The target was an Hpt domain-containing protein from a Chloroflexota bacterium: MENSNDDTRGEIIVRLDPLIQDIVIDFLQHRRENASAISDAIETSDFETVGDIGHDIEGTAGAFGFSEMGLIGRSLQQAAHESSLVDIRTLAEELTSYLDRLRIVYE

The starting binder was a nanobody, numbered here sequentially and not by an antibody scheme: QVQLQESGGGLVQAGGSLRLSCAASGSTSGSSLTTWYRQAPGKQREWVATMLGDRILKYASSVEGRFTLSRDNAKNTVYLQMNSLKPEDTAVYYCNLFYGGVSYWGQGTQVTVSS

The two are predicted to dock like this:
Amino acid sequence: MENSNDDTRGEIIVRLDPLIQDIVIDFLQHRRENASAISDAIETSDFETVGDIGHDIEGTAGAFGFSEMGLIGRSLQQAAHESSLVDIRTLAEELTSYLDRLRIVYE
Amino acid sequence: QVQLQESGGGLVQAGGSLRLSCAASGSTSGSSLTTWYRQAPGKQREWVATMLGDRILKYASSVEGRFTLSRDNAKNTVYLQMNSLKPEDTAVYYCNLFYGGVSYWGQGTQVTVSS
């Protein structure tokens, strides 16, 4: 993908309490399910679902220190409000990229 | 800066109930993780239950069905309702708020369950 933004922008390191590791794993799995749900929603122009996902991500990602994920959530809400399938597709790719770059250090 | 105050601990007989409160002063810019931990004498700290904002995420299996989390947003307070208490539930209970890589701890409240 010669024209894509640099998907290898380096690892994103977040440090979390090992006692909540299962909660973090579940949270991140749901965010991957969100990326899939957004892809499905694009096919049916379901902007309500995209907006709801974005709202949930924006409201919750900061608790874990996933601030850039929270910004993606805000942008998803805006793209859904504007009915921009192109922007939504780009943001879904950014969400997947963030998840792939995220590395949790339990300490 | 967030400060937490636990309350509601005490002495209760087995089978009884207590409600713990974790009142927060200060705020975060989004939902935070609120977790109850407990520590019995001579044991390591044990995770009890966690909520994200007002959404309950998970209970430890040892307390599931007996303990219930809830939140009063107007009072910025999280509650742990503890029913069907057992002597094994005896511990100091700690409230933790985690947001953006930072933990805030309360001082703890003692729960003692007599048989």
């Amino acid at each position: 993908m010669e024209n894509s933004n640099d998907d290898t922008r380096g690892e994103i390191i977040v440090r979390l309490d090992p006692l909540i590791q299962d909660i973090v794993i579940d949270f991140l799995q749901h965010r991957r399910e969100n990326a899939s749900a957004i892809s499905d929603a694009i096919e049916t122009s379901d902007f309500e679902t995209v907006g709801d996902i974005g709202h949930d991500i924006e409201g919750t990602a900061g608790a874990f220190g996933f601030s850039e994920m929270g910004l993606i959530g805000r942008s998803l809400q805006q793209a859904a409000h504007e009915s921009s399938l192109v922007d939504i597709r780009t943001l879904a790719e950014e969400l997947t990229s963030y998840l792939d770059r995220l590395r949790i250090v339990y300490e | 800066q967030v400060q937490l105050q636990e309350s509601g601990g005490g002495l209760v007989q087995a089978g009884g109930s207590l409600r713990l409160s974790c009142a927060a002063s200060g705020s975060t810019s989004g939902s935070s993780l609120t977790t109850w931990y407990r520590q019995a004498p001579g044991k390591q700290r044990e995770w009890v239950a966690t909520m994200l904002g007002d959404r309950i995420l998970k209970y430890a299996s040892s307390v599931e069905g007996r303990f219930t989390l809830s939140r009063d947003n107007a009072k910025n307070t999280v509650y742990l309702q503890m029913n069907s208490l057992k002597p094994e539930d005896t511990a100091v209970y700690y409230c933790n708020l985690f947001y953006g890589g930072v933990s805030y701890w309360g001082q703890g409240t003692q729960v003692t369950v007599s048989s």

The site brought together two stretches of the target. One supplied the hydrophobic L16, L19, I23 and F27 among the acidic D17, D22 and D26. The other was a helix running through D56 to F64, where the small G59, G62 and A63 left the backbone accessible. The binder's framework lay against target D17, L19 and I23, while its three variable loops, CDR1, CDR2 and CDR3, met that helix.

Nothing was measured in a laboratory: every structure was predicted, and every effect was judged from the model's rating of the interface. Each step started from the best design so far, called the baseline.

Step 1 made K58T in the binder's CDR2, and computed binding went down sharply. The lysine had only grazed target D22, whereas threonine formed a hydrogen bond with target D26. The binder shifted, however, losing the backbone hydrogen bond from its S31 to target G59 and the contact of its F98 with target L16. The new contacts apparently did not make up for that displacement, and the starting design remained the baseline.

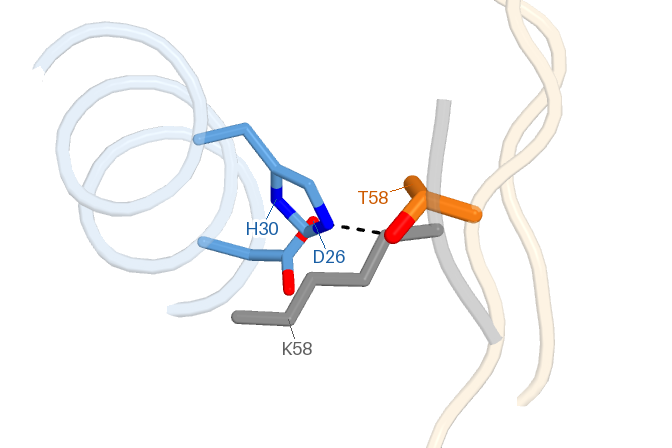
K58T near target D26 and H30, with the old binder laid onto the new pose, the old side chain gray, the new one orange and target residues blue. Throughout, dashed lines are the polar contacts of just the one model drawn; the description keeps to bonds found in a majority of the models.

Step 2 paired L52K with L57Q in CDR2, and computed binding fell steeply. Binder L52 had rested against target F27 and T60, while L57 had brushed target I23. With both leucines replaced, the model could not place the binder reliably. A charge beside an aromatic ring was a plausible cause, but the two effects could not be separated. Both leucines stayed.

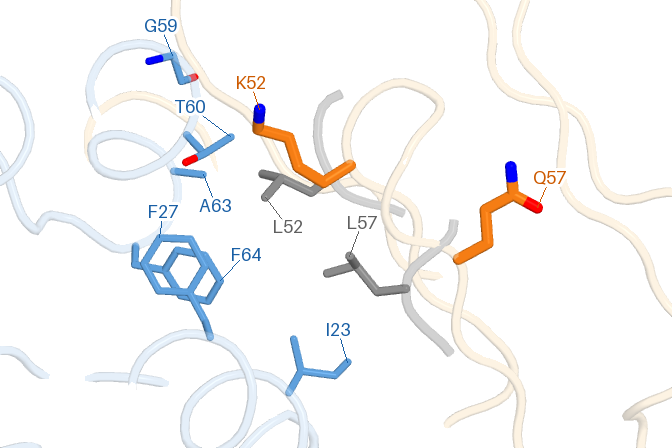
L52K and L57Q laid onto the earlier design's pose, near target I23, F27 and T60.

Step 3 combined S32V in CDR1 with F98L in CDR3, and computed binding went up. Binder position 32 skimmed target A63 both before and after. At position 98, phenylalanine had packed against target L16, while leucine also reached A63 and F64. Binder G101 gained a backbone hydrogen bond to target A63 as binder Y99 eased away from the helix. The smaller side chain may have let CDR3 settle differently, though this step alone could not assign the credit. Both mutations entered the baseline.

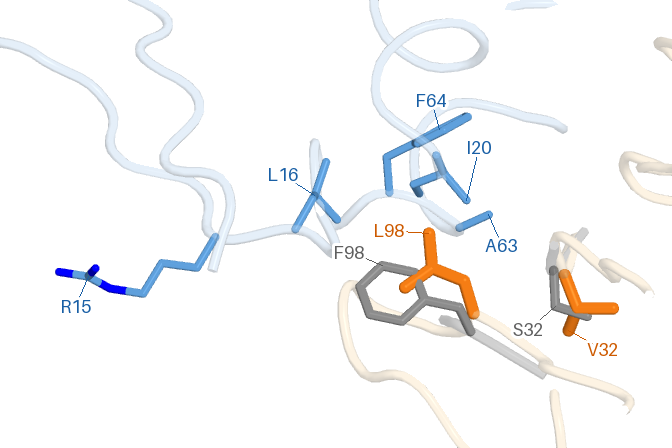
F98L and S32V with target L16, A63 and F64.

Step 4 introduced L33W in CDR1, which sent computed binding far down. The leucine had contacted target I23 and F64, spanning the two halves of the site. The tryptophan variant had no dependable placement, suggesting that its double ring was too large for that space. Leucine was retained.

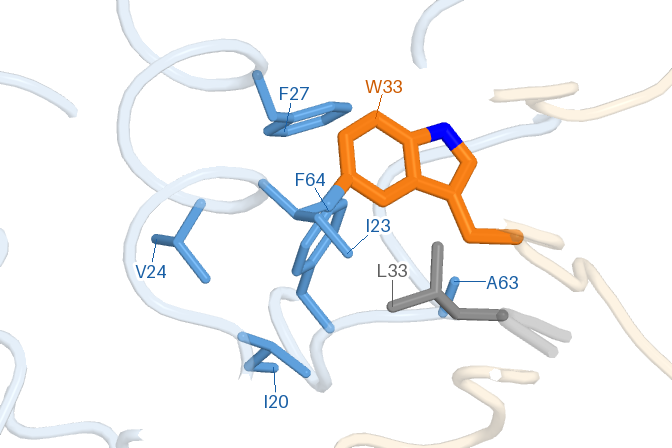
L33W among target I20, I23, F27 and F64.

Step 5 made S103N in CDR3, and computed binding rose. Neither serine nor asparagine held a stable contact with the target, so the contacts did not explain the gain. The mutation was carried forward.

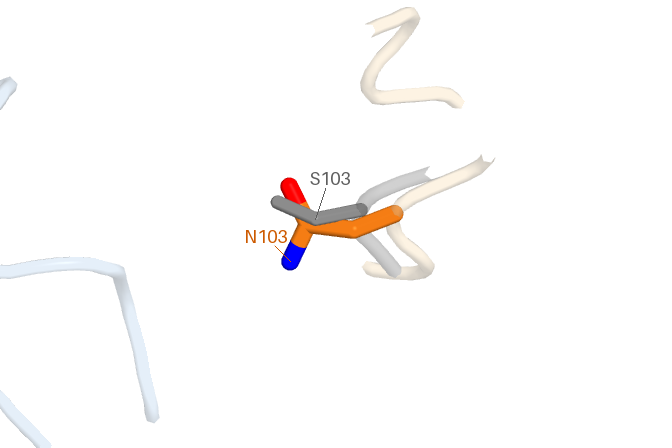
S103N, with no target residue near enough to be drawn.

Step 6 joined R55E in CDR2 to the reversion L98F, and computed binding dropped heavily. Binder R55 had formed a salt bridge with target D56, and L98 had nestled against target L16, A63 and F64. The variant could not be positioned with confidence. Glutamate would be expected to repel the aspartate, but either mutation could have caused the drop. Neither was kept.

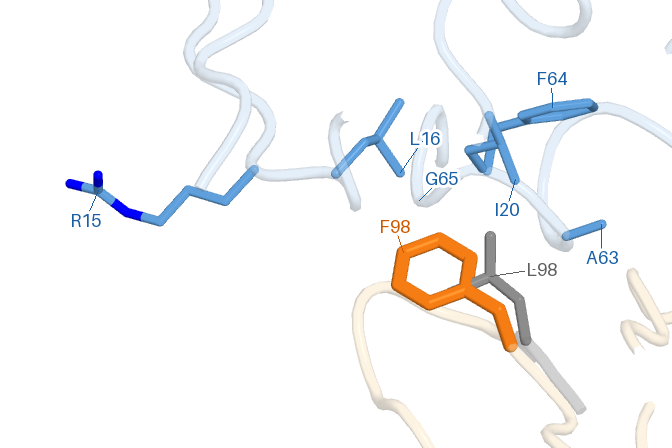
L98F with target L16, A63, F64 and G65.

Step 7 made L98F alone, and computed binding went down by a wide margin. Phenylalanine still touched target L16, A63 and F64, but contacts elsewhere changed. Binder G100 lost its backbone hydrogen bond to target G62, and binder L52 and L57 left target F27 and I23, respectively. Despite gains such as a hydrogen bond from binder Y37 to target D17, the larger ring seemed to disturb the overall fit. The baseline kept L98, now the likelier source of the gain in step 3.

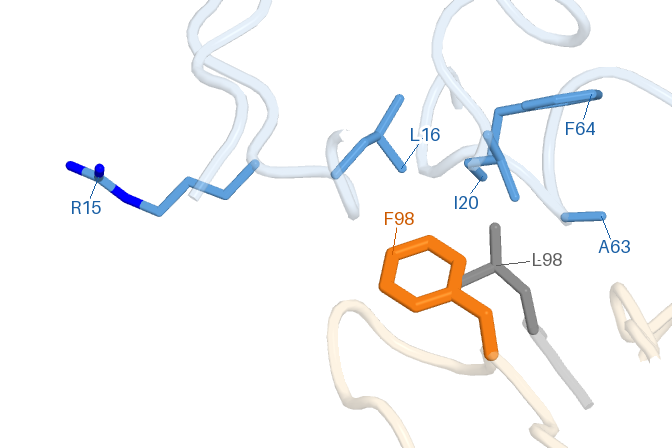
L98F beside target L16, I20, A63 and F64.

Step 8 put S31K and L33F into CDR1, and computed binding fell sharply. Binder S31 had hydrogen bonded to the backbone of target G59 and leaned on T60, while binder L33 had met target I23 and F64. No convincing arrangement emerged for the variant. Both replacements added bulk close to the target, so crowding at either was possible. The pair was discarded.

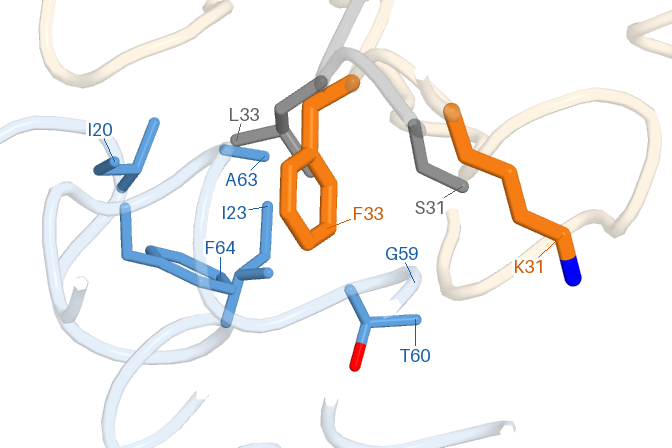
L33F and S31K near target I23, G59, T60 and F64.

Step 9 combined R55E with G101L in CDR3, and computed binding went far down. Binder position 55 exchanged its salt bridge with target D56 for one with target R31. At position 101, glycine's backbone hydrogen bond to target A63 gave way to leucine packing against target G65, and binder L98 lost touch with target L16 and A63. Each new side chain thus found a partner, but perhaps at the cost of unseating CDR3. The mutations were not tested separately, and the baseline stood.

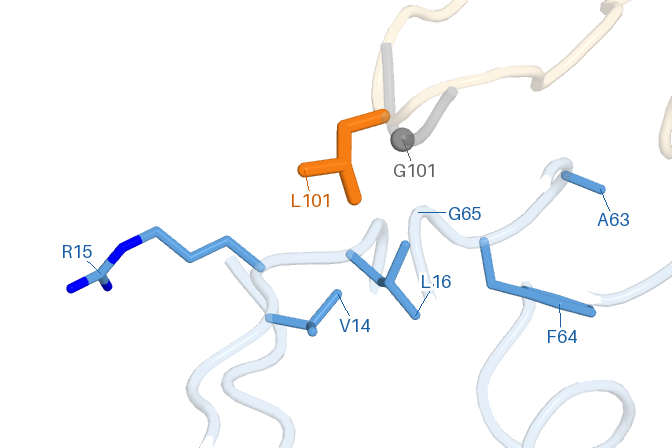
G101L near target L16, A63 and G65.

Step 10 made V32A in CDR1, and computed binding stayed about level. Alanine, like valine, only grazed target A63, suggesting that this side chain contributed little to the interface. Valine remained in the baseline.

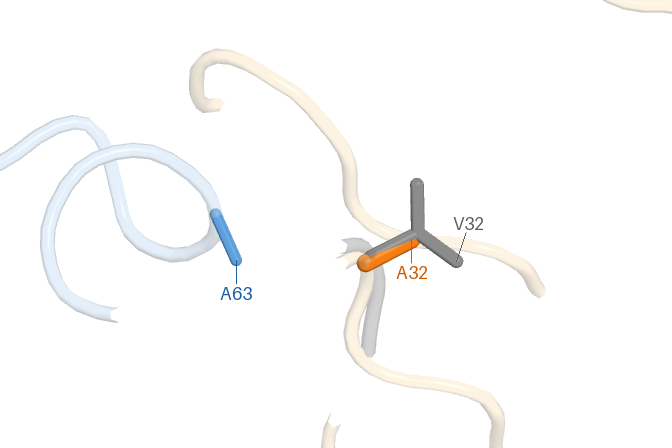
V32A beside target A63.

Step 11 brought G30I into CDR1 and G100P into CDR3, and computed binding dropped steeply. Binder G30 had scarcely met target G59, but G100 had shared a backbone hydrogen bond with target G62. The model found no reliable placement for the variant. Proline lacks an amide hydrogen and restricts the backbone, making it a natural suspect, although isoleucine could also have distorted CDR1. Both glycines were retained.

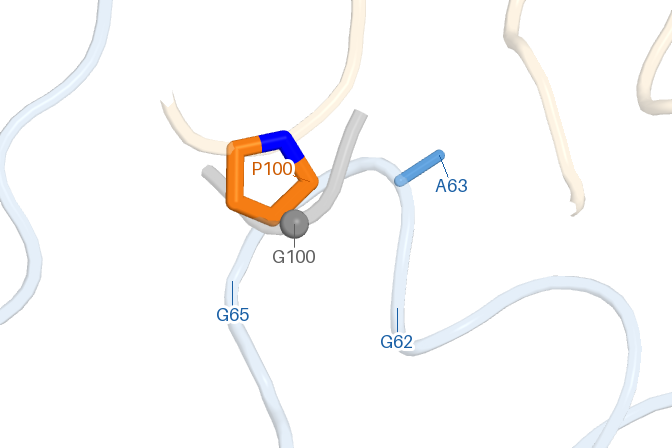
G100P with target G62, A63 and G65.

Step 12 paired L33N with Y99M, and computed binding went down a long way. Binder position 99 remained at the margin of the interface. At position 33, asparagine kept target F64 and gained A63 but gave up I23. The binder shifted, forming a salt bridge from its K58 to target D26 while losing the backbone bond from its S31 to target G59 and the contact of its L52 with target F27. A polar amide was probably a poor substitute in this hydrophobic patch, though Y99M may have contributed. Neither mutation was adopted.

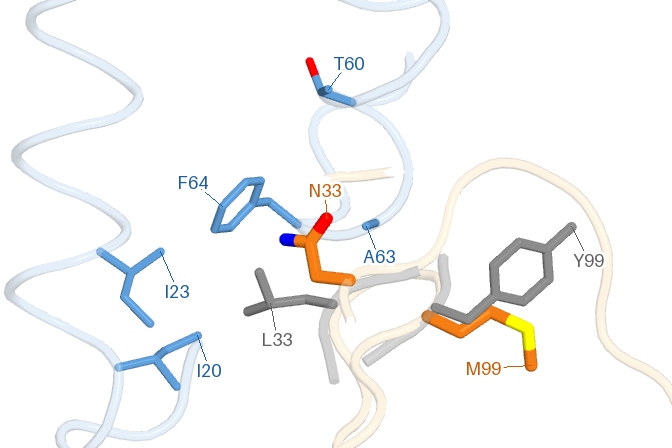
L33N and Y99M near target I23, A63 and F64.

Step 13 made G53N in CDR2, and computed binding went up. Glycine had made no lasting contact, whereas asparagine hydrogen bonded to the backbone of target G59. Binder S31 released G59 and bonded instead to the backbone of target T60, G62 and A63. The added polar group appeared to let the two loops share the helix's exposed backbone. G53N joined the baseline.

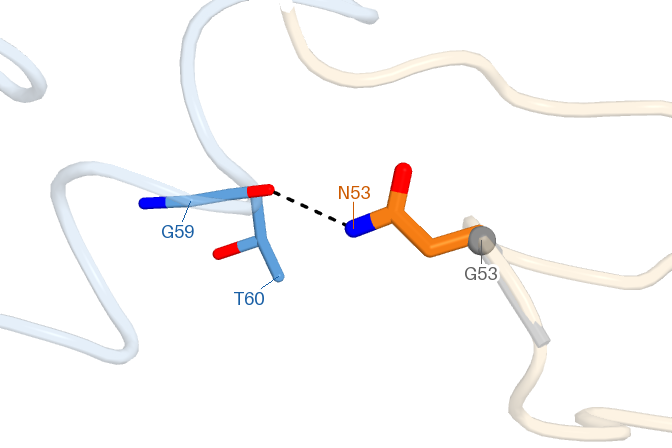
G53N beside target G59 and T60.

Step 14 introduced G100S in CDR3 and left computed binding essentially unchanged. Serine preserved the backbone hydrogen bond to target G62 and added one to A63, while binder S31 lost its bond to G62. Because position 100 worked through its main chain, a small side chain seemed tolerable. The baseline kept glycine.

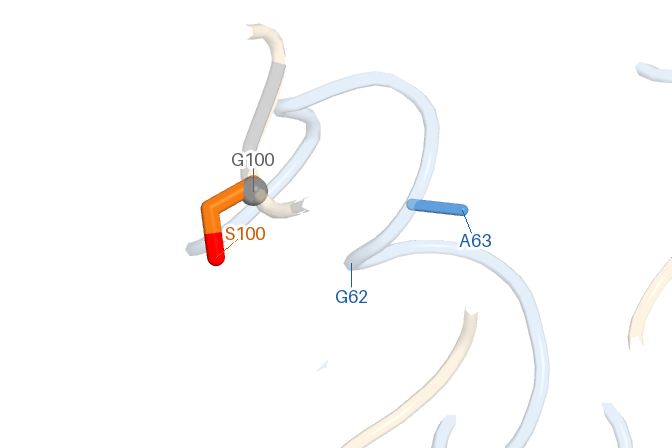
G100S beside target G62 and A63.

Step 15 combined S31V with L57V, and computed binding fell heavily. Binder V31 lay against target G59, T60 and A63, but lacked a hydroxyl and made none of serine's hydrogen bonds. The shorter V57 no longer reached target I23, although binder W47 gained contact there. Either the polar or the hydrophobic loss could have been responsible, and both mutations were dropped.

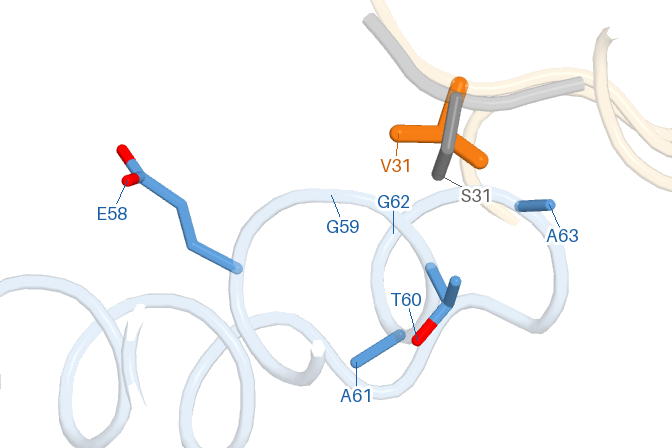
S31V with target G59, T60, G62 and A63.

Step 16 made T50S in CDR2 and Y99R in CDR3, and computed binding rose. Serine packed against target I23 as threonine had, and arginine, like tyrosine, only skimmed the target helix. Binder G100 gained a backbone hydrogen bond to target A63. A small adjustment of CDR3 may have helped, but neither mutation could be credited alone. Both were kept.

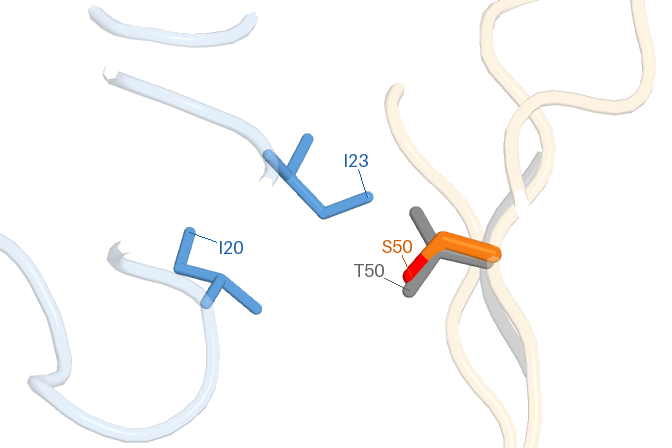
T50S near target I20 and I23.

This was the best design overall. It carried S32V, T50S, G53N, F98L, Y99R and S103N, its interface was predicted with confidence, and its computed binding was far above that of the start. Its sequence was: QVQLQESGGGLVQAGGSLRLSCAASGSTSGSVLTTWYRQAPGKQREWVASMLNDRILKYASSVEGRFTLSRDNAKNTVYLQMNSLKPEDTAVYYCNLLRGGVNYWGQGTQVTVSS

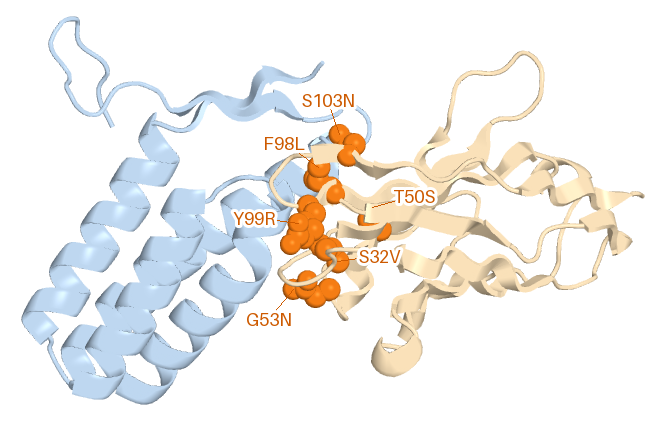
The final complex, with the target pale blue, the binder pale orange and side chains that differ from the start as orange spheres.

The predictions favored medium-sized aliphatic side chains over the target's hydrophobic surface. Binder L33 spanned target I23 and F64, L98 fitted against target L16, A63 and F64, and L52 covered target F27, T60 and F64. Binder W47, S50, L57 and K58 gathered around target I23, while binder Y37 met target L19. The clearest warning concerned aromatic bulk, since tryptophan at 33 and phenylalanine at 98 each lowered computed binding greatly on their own.

Along the target's G59 to A63 stretch, the predictions favored compact hydrogen-bonding partners: serine at binder position 31, asparagine at 53, glycine or serine at 100, and glycine at 101. Binder R45 and R55 supplied positive charge opposite target D17 and D56, whereas positions 32, 99 and 103 made little or no direct contact. On the weaker evidence of paired mutations, the changes to avoid were polar replacements for the interface leucines, a negative charge at 55, loss of the serine at 31, and rigid or bulky residues where CDR3 met the target's backbone.